Scientist: The surface the binder covers is a patch of helices and loops with greasy, acidic and basic side chains close together. It belongs to a PD-(D/E)XK nuclease domain-containing protein from bacteria.
Target sequence: MTPQRSGGTRANLSGNRLERFVSEILEEIDYLYIEPNRFLPMRELEQPIYSRQFETGKSIYGKRRFVDLILYHPRLYPECLAIQCKWQASSGSVEEKYPYEVLSIHQNEYDTIIILDGGGYSAGAKQWLTNQSGKNRLKHVFNQGEFANYTNRGNLG
Starting binder, the first template: QLSLEKLKFHYEVAEEFFDKAQKKIEELREKLAEKNPSSGDEEKLEELGKDLFETFKEIQSLFDSLNEEDSEESEENYLKALRKFFRLIRKIPN

Backbone model:
């Protein structure tokens, strides 16, 4: 892989790919996109809605924390569900942040799903992250196909 | 009980979606006009457009009434109209 531009651009494009993949699934099941600053008040209208790049609070280091997507469903997820997309195509610093992300999830008020894909993470990092699934606020760790199957079974409506 | 700021917020969002929906429905109608109309899709789209327009006019009327005199019943009717409106928005084909 080329240096920063290719590596950084590849990671951004792959991360955008996962966010787009989730967005397309949500819209296929009739979730309406709402801009992040309008998302919480729009829950009063009791429609399935979602947003992207939603600020949830602070990380464990006190920095502003955003989730890649957040959704609301009046019946299934009245307190919302956050979705974090992690794409790692090659080894590197990305997997070093998995514990940071999990601990930050536990500090925040939203149940969260992580979608992990790309294949470049070490077996140990993947296994560790997968073992966090079901603990506290982290409800699931899926790859892309597993998330699609979860949705096809009606778990998001 | 919603504050007037929240009621106005919902109205403004509905207005933005109404404007976008009108444009989207017109685009879809133009595409259908160039195809075989035997599917009934053009009639369904026209009906959806009518329902959106009528519901948005109801929202406008209810919002105007709330600005003059706010009550719990008036707020609930307003929210019901908004919920119907956004259910219709979600029916617009992608």
């Amino acid at each position: 892989m080329t240096p920063q531009r290719s590596g950084g651009t590849r990671a951004n494009l792959s991360g955008n790919r996962l966010e787009r993949f989730v967005s397309e699934i949500l819209e296929e099941i009739d979730y309406l996109y709402i801009e992040p600053n309008r998302f919480l008040p729009m829950r009063e209208l009791e429609q399935p809605i979602y947003s992207r790049q939603f600020e949830t609070g602070k990380s464990i280091y006190g920095k502003r924390r955003f989730v890649d997507l957040i959704l609301y469903h009046p019946r299934l997820y009245p307190e919302c569900l956050a979705i974090q997309c992690k794409w790692q195509a090659s080894s590197g610093s990305v997997e070093e942040k998995y514990p940071y992300e999990v601990l930050s999830i536990h500090q925040n008020e939203y149940d969260t799903i992580i979608i992990l894909d790309g294949g470049g993470y070490s077996a140990g990092a993947k296994q560790w992250l997968t073992n966090q699934s079901g603990k506290n606020r982290l409800k699931h760790v899926f790859n892309q196909g597993e998330f699609a199957n979860y949705t096809n079974r009606g778990n998001l409506g | 009980q919603l504050s007037l700021e929240k009621l106005k917020f919902h109205y403004e969002v509905a207005e933005e979606f109404f404007d976008k929906a009108q444009k989207k429905i017109e685009e879809l109608r133009e595409k259908l006009a160039e195809k075989n109309p035997s599917s009934g899709d053009e009639e369904k789209l026209e009906e959806l457009g009518k329902d959106l327009f009528e519901t948005f006019k109801e929202i406008q009327s209810l919002f105007d009434s709330l600005n003059e005199e706010d009550s719990e019943e008036s707020e609930e009717n307003y929210l019901k109209a908004l919920r119907k409106f956004f259910r219709l928005i979600r029916k617009i084909p992608n």
What is there to hold on to?

Colleague: On the target, L32, I34, P41, M42 and L45 offer greasy contact, E44 and E46 are acidic, and R38 is basic. The binder meets them mostly with its first and third helices. The structures are computed, and so is every verdict on whether an edit strengthens, weakens or preserves binding; nothing here is measured.

Scientist: Start with K20M, on the binder's first helix. Better, worse or a tie?

Colleague: A tie, by prediction, so the template stays. K20 has no steady contact with the target. M20 packs against the target's M1 and P3, and the binder's I89 also reaches M1. The contacts don't explain why this extra packing brings no gain.

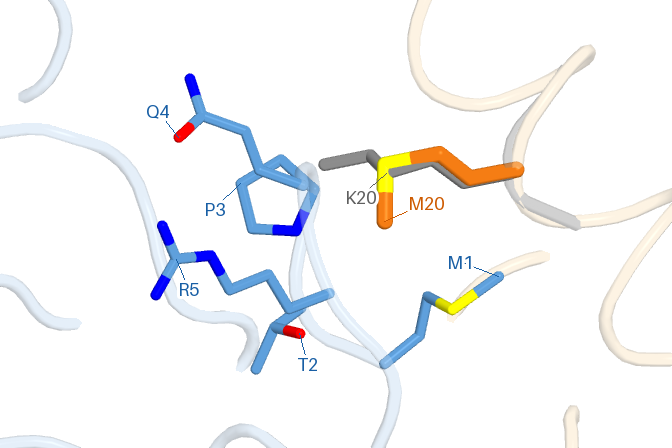
Close-up of K20M, with the old side chain gray, the new one orange and target residues M1 to R5 blue; the old binder is laid onto the new pose. In every panel, a dashed line is a polar contact in that particular model; only those that persist from model to model count as bonds in the text.

Scientist: Now R90Y, near the end of the third helix. Better binder, worse, or equivalent?

Colleague: A far worse binder, as predicted, and the template stays. R90's side chain hydrogen-bonds to the target's D30 backbone and to Q47, and it lies against P48. The model finds no trustworthy placement for Y90, so there are no new contacts to read. Tyrosine has no positive charge and probably can't do arginine's polar work here.

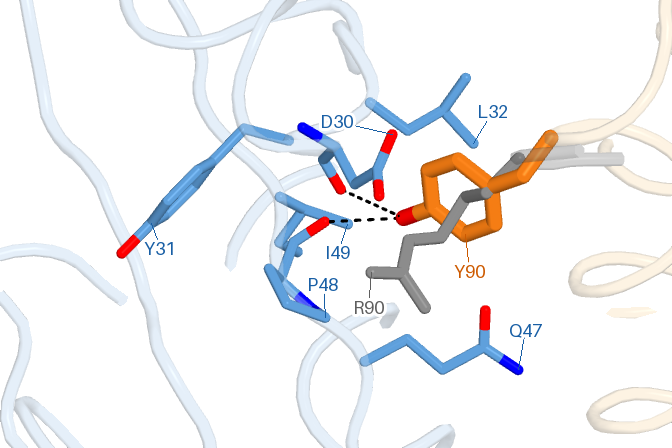
Close-up of R90Y, with target residues D30, Y31, L32, Q47, P48 and I49.

Scientist: Three edits together: K6M and A21S on the first helix, and N94H at the chain's end. How is the interaction altered?

Colleague: The predicted interaction is plainly enhanced, and this mutant becomes the template. K6 only grazes the target's E44, while M6 packs on P41. Position 21 has no steady contact before or after. N94 hardly meets the target's E27; H94 packs on it and its side chain hydrogen-bonds to E27's backbone. The binder's H10 also gains a hydrogen bond to P41's backbone and packing on E44. Greasy M6 probably suits P41 better than a charged lysine, but the three edits can't be separated.

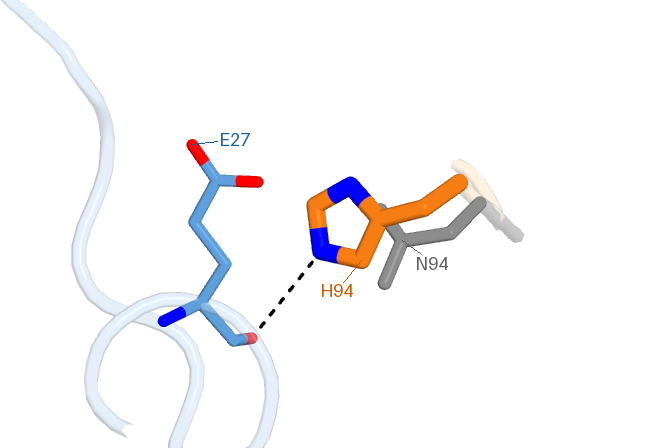
Close-up of N94H, with target residue E27.

Scientist: E46D, on the binder's second helix. How does it stack up against the template?

Colleague: Roughly level, as modelled; the template stays. Neither the binder's E46 nor D46 has a steady contact with the target. The edit also keeps the negative charge, so little should change.

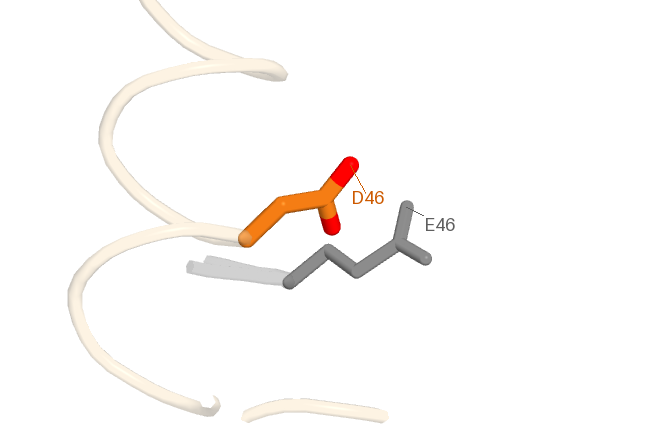
Close-up of E46D, with no target residue close enough to be drawn.

Scientist: K80D, on the third helix?

Colleague: A predicted tie, and the template is unchanged. The charge flips from positive to negative, but the side chain has no steady contact with the target in either form. That probably leaves the new charge little to act on.

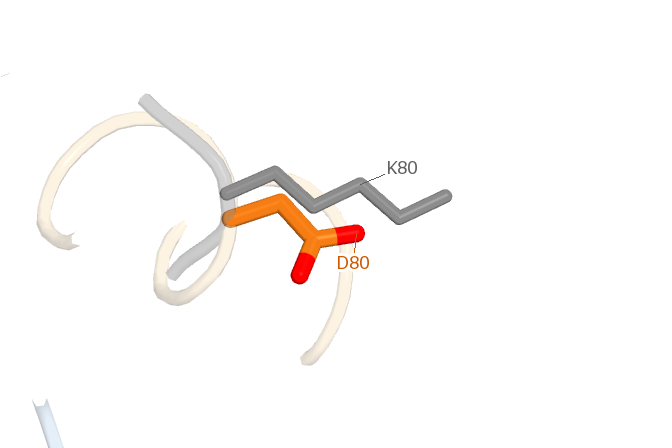
Close-up of K80D, with no target residue close enough to be drawn.

Scientist: R90Y again, this time on the newer template. Better or worse binder?

Colleague: Again a far worse binder by prediction, and the template stays. Here Y90 can be placed. It packs on the target's D30, L32 and P48, and its own backbone hydrogen-bonds to P48's. R90's hydrogen bonds to D30's backbone and to Q47 are gone. So are H10's packing on L45, the hydrogen bond from R83's backbone to Q47, and H94's to E27's backbone. Tyrosine's packing apparently doesn't make up for the lost polar contacts.

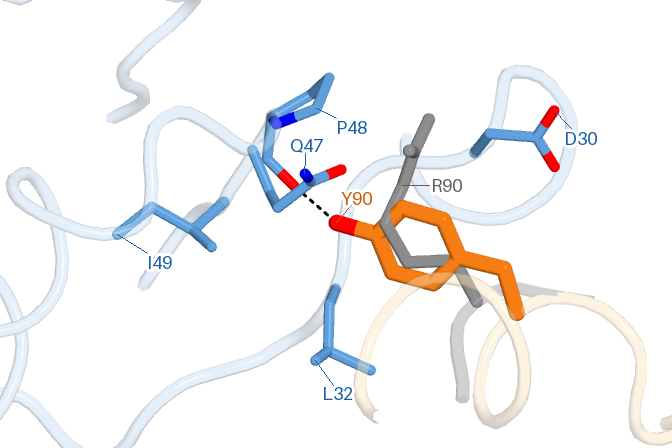
Close-up of R90Y on the newer template, with target residues D30, L32, Q47, P48 and I49.

Scientist: G40E, on the second helix. What does it do to the interaction?

Colleague: It is predicted to leave the interaction unaltered, so the template stays. Neither G40 nor E40 has a steady contact with the target. The added size and charge seem to fall outside the interface.

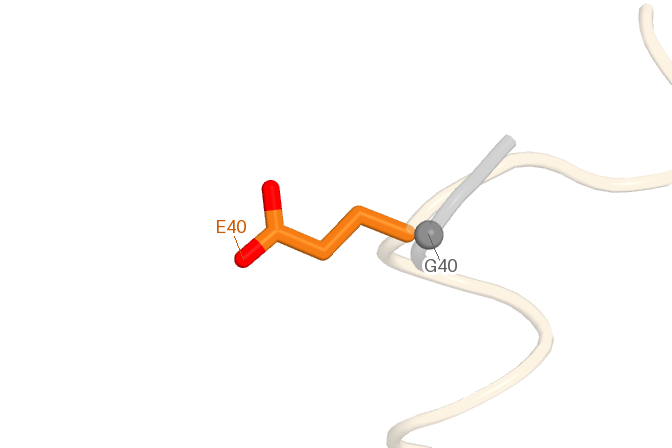
Close-up of G40E, with no target residue close enough to be drawn.

Scientist: Another set of three: L2Y near the start of the chain, with F9I and V13Y on the first helix. Ahead of the template or behind?

Colleague: Far behind it, by prediction; the template stays. Y2 keeps L2's packing on the target's E44 and adds a hydrogen bond to it. F9 packs on R38, P41 and M42, but I9 keeps only R38. V13 touches R38 and M42; Y13 touches I34 and M42. The binder also loses E16's salt bridge with R38, H10's packing on E44 and the hydrogen bond from R83's backbone to Q47. Isoleucine is smaller than phenylalanine and may cover less, though no single edit can be blamed.

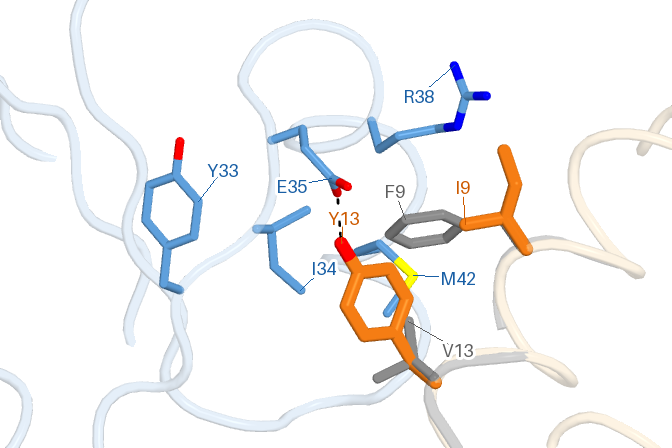
Close-up of F9I and V13Y, with target residues Y33, I34, E35, R38 and M42; the old binder is laid onto the new pose.

Scientist: F86E, on the third helix?

Colleague: Much worse, as computed, and the template stays. F86 packs on the target's L32, M42, L45 and Q47. E86 gets no reliable placement. A negative charge is probably a poor substitute for an aromatic ring among those mostly greasy neighbors.

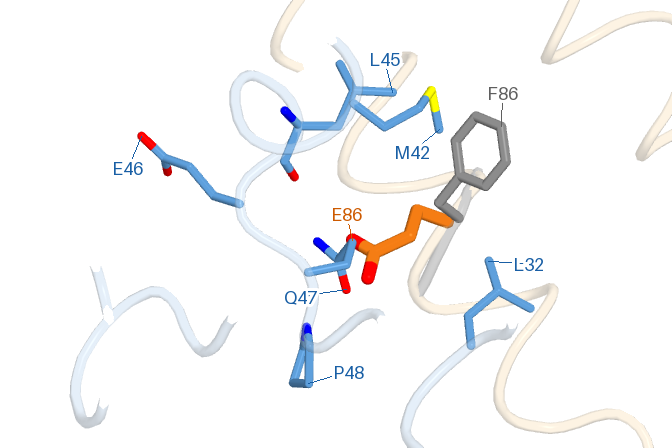
Close-up of F86E, with target residues L32, M42, L45, E46, Q47 and P48; the mutant is laid onto the earlier design's pose.

Scientist: F9Y and F17Y on the first helix, together with R90H on the third. Better binder or worse?

Colleague: A worse binder, by a plain margin in the prediction; the template stays. Y9 keeps R38 and P41 but loses M42. F17 packs on L32 and I34, whereas Y17 makes only fleeting contact with the target. H90 gives up R90's hydrogen bonds to D30's backbone and Q47, and makes one to E27's backbone instead. M6 loses P41. H10 trades its hydrogen bond to P41's backbone for one to E44, and R83 gains one to L45's backbone. The tyrosines' added polarity may fit poorly beside greasy residues, but the edits came together.

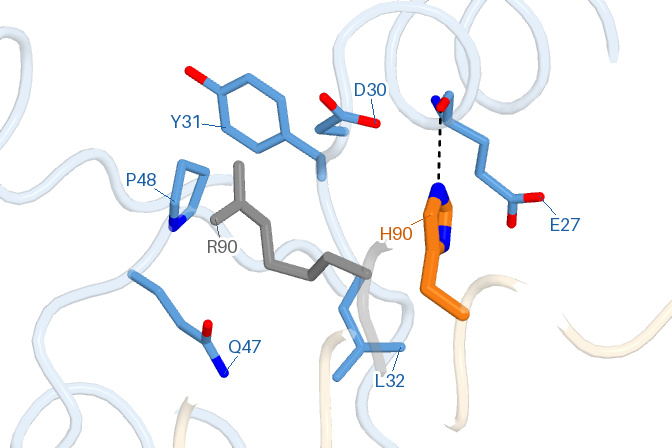
Close-up of R90H, with target residues E27, D30, Y31, L32, Q47 and P48.

Scientist: L2Y returns, now with E16W on the first helix and H94R at the end. What happens to the interaction?

Colleague: It is predicted to be badly diminished, and the template stays. L2 packs on the target's E44, E16 forms a salt bridge with R38, and H94 holds E27. None of the three replacements can be placed with confidence. Tryptophan is uncharged and can't form E16's salt bridge, which may be part of the loss.

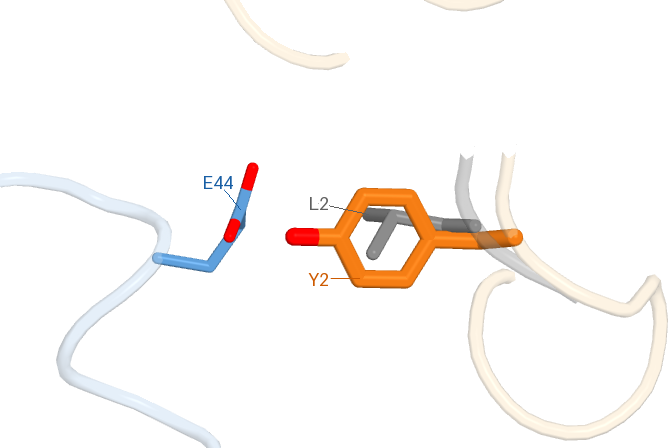
Close-up of L2Y, with target residue E44; the mutant is laid onto the earlier design's pose.

Scientist: R83I alone, on the third helix. Where does it land against the template?

Colleague: Plainly behind it, by prediction; the template stays. R83's side chain forms salt bridges with the target's E44 and E46 and hydrogen-bonds to E44's backbone, while its own backbone hydrogen-bonds to Q47. I83 keeps only the packing on L45. Isoleucine has no charge to offer the two acids, which probably explains the drop.

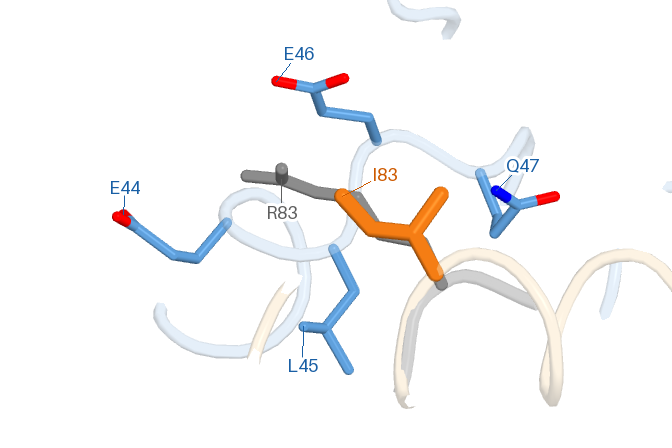
Close-up of R83I, with target residues E44, L45, E46 and Q47.

Scientist: F9M, also alone. Better, worse or a tie?

Colleague: Better, by a plain predicted margin, and this mutant becomes the template. M9 packs on the same target residues as F9: R38, P41 and M42. The hydrogen bond from R83's backbone to Q47 is lost. The contacts alone don't explain the gain.

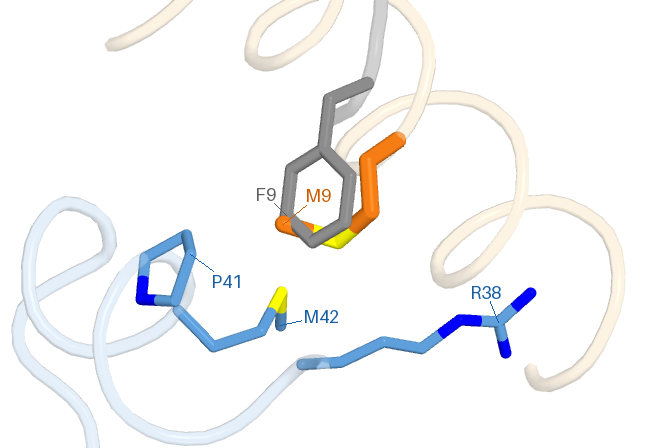
Close-up of F9M, with target residues R38, P41 and M42.

Scientist: M6F on the first helix, with F86L and R87K on the third. Better, worse or equivalent?

Colleague: Equivalent, as predicted, so the template stays. F6 keeps M6's packing on P41. L86 holds L32, L45 and Q47 but loses M42. K87 packs on Q47, which R87 scarcely meets. Elsewhere, E12 gains a salt bridge with R38, R90 packs on D30, and H94 packs on E28. Gains and losses may cancel. Leucine, unlike glutamate, at least keeps position 86 greasy.

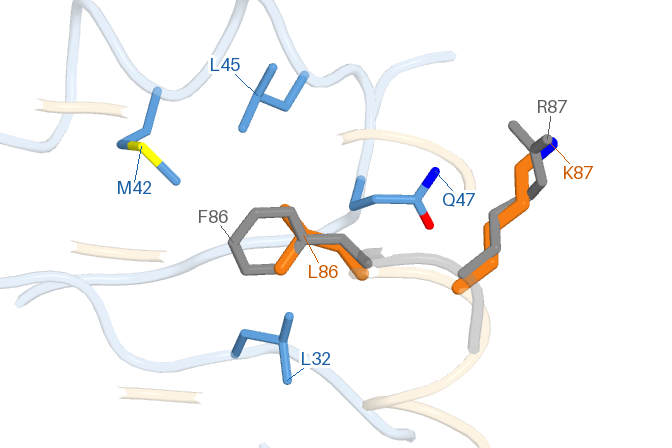
Close-up of F86L and R87K, with target residues L32, M42, L45 and Q47.

Scientist: M6I and M9F on the first helix, plus L79N on the third. How does the interaction change?

Colleague: It is predicted to be strongly diminished, and the template stays. I6 loses P41. F9 packs on the same three residues as M9. L79 packs on the target's E44, but N79 has no steady contact. R83 loses both its salt bridge with E44 and its hydrogen bond to E44's backbone, and H94 loses one to D30. M9F undoes an edit that helped alone, so it may account for part of the drop; the rest can't be divided.

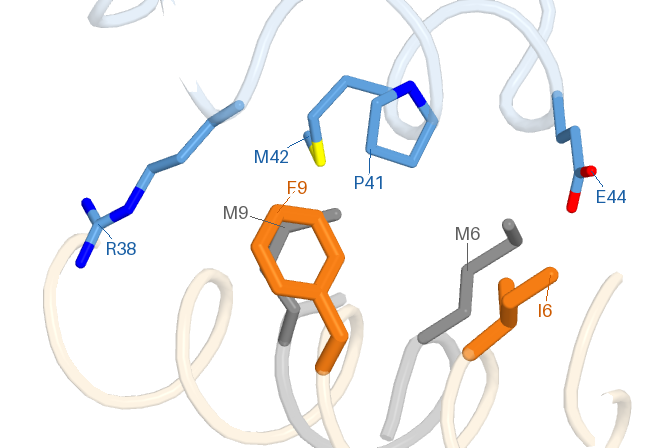
Close-up of M6I and M9F, with target residues R38, P41, M42 and E44.

Scientist: V13F on the first helix, with L79K and R90N on the third. Ahead or behind?

Colleague: Far behind, as modelled; the template stays. V13 packs on R38 and M42, L79 on E44, and R90 makes its hydrogen bonds to D30's backbone and Q47. No replacement gets a dependable placement. Asparagine is shorter than arginine and uncharged, so it may not replace R90's contacts, but the bundle hides each edit's share.

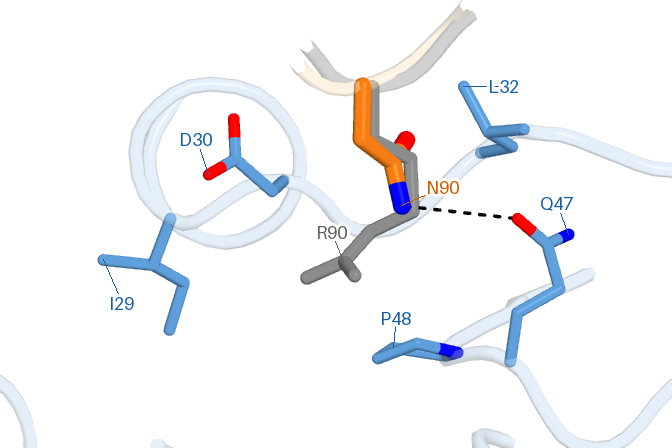
Close-up of R90N, with target residues I29, D30, L32, Q47 and P48.

Scientist: F56Y, on the second helix?

Colleague: A tie, by prediction, and the template holds. Neither F56 nor Y56 has a steady contact with the target. H94 picks up packing on E28, with no visible benefit. An added hydroxyl away from the interface probably matters little.

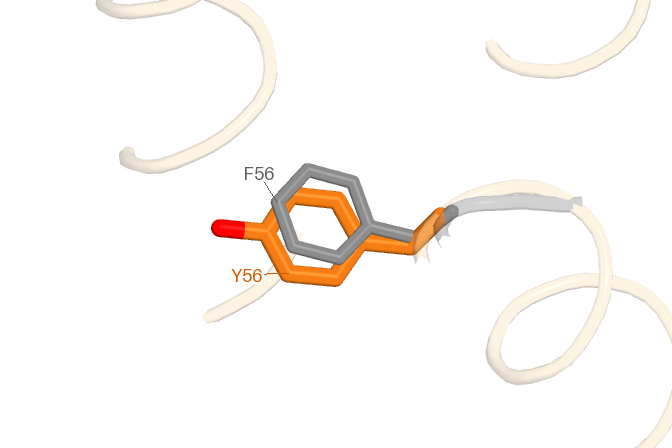
Close-up of F56Y, with no target residue close enough to be drawn.

Scientist: Which design is best overall, then?

Colleague: The F9M mutant, which also carries K6M, A21S and N94H. It is predicted to bind far better than the start, and its modelled interface is confident. Whether it really binds is unknown.
Best design: QLSLEMLKMHYEVAEEFFDKSQKKIEELREKLAEKNPSSGDEEKLEELGKDLFETFKEIQSLFDSLNEEDSEESEENYLKALRKFFRLIRKIPH

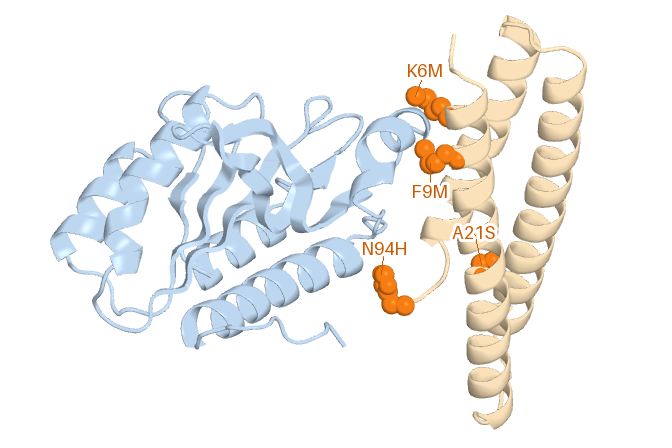
The whole final complex, with the target pale blue, the binder pale orange and the side chains that differ from the start as orange spheres.

Scientist: So what does this target want from a binder?

Colleague: The predictions favor arginine at 90, for D30's backbone and Q47. Tyrosine fails there twice on its own, and histidine and asparagine appear only in losing sets. They also favor arginine at 83, facing the acidic E44 and E46; isoleucine is worse.

Position 86 wants a greasy side chain against L32 and L45. Phenylalanine serves, leucine sits in a set that ties, and glutamate is to be avoided. At 9, methionine beats phenylalanine against R38, P41 and M42, while isoleucine and tyrosine appear only in losing sets.

The support is weaker where edits came together. Methionine at 6 and histidine at 94 arrive in a winning set, and phenylalanine at 6 is in a tied one. The sets that replace L2, V13, E16, F17 or L79 all lose, so keeping those residues is the cautious choice, especially E16, which pairs with R38.

Changes at 20, 40, 46, 56 and 80 are predicted to make little difference. The effort belongs on the first and third helices: greasy side chains for the greasy patch, arginines for the acids and the D30–Q47 edge, and an acid for R38.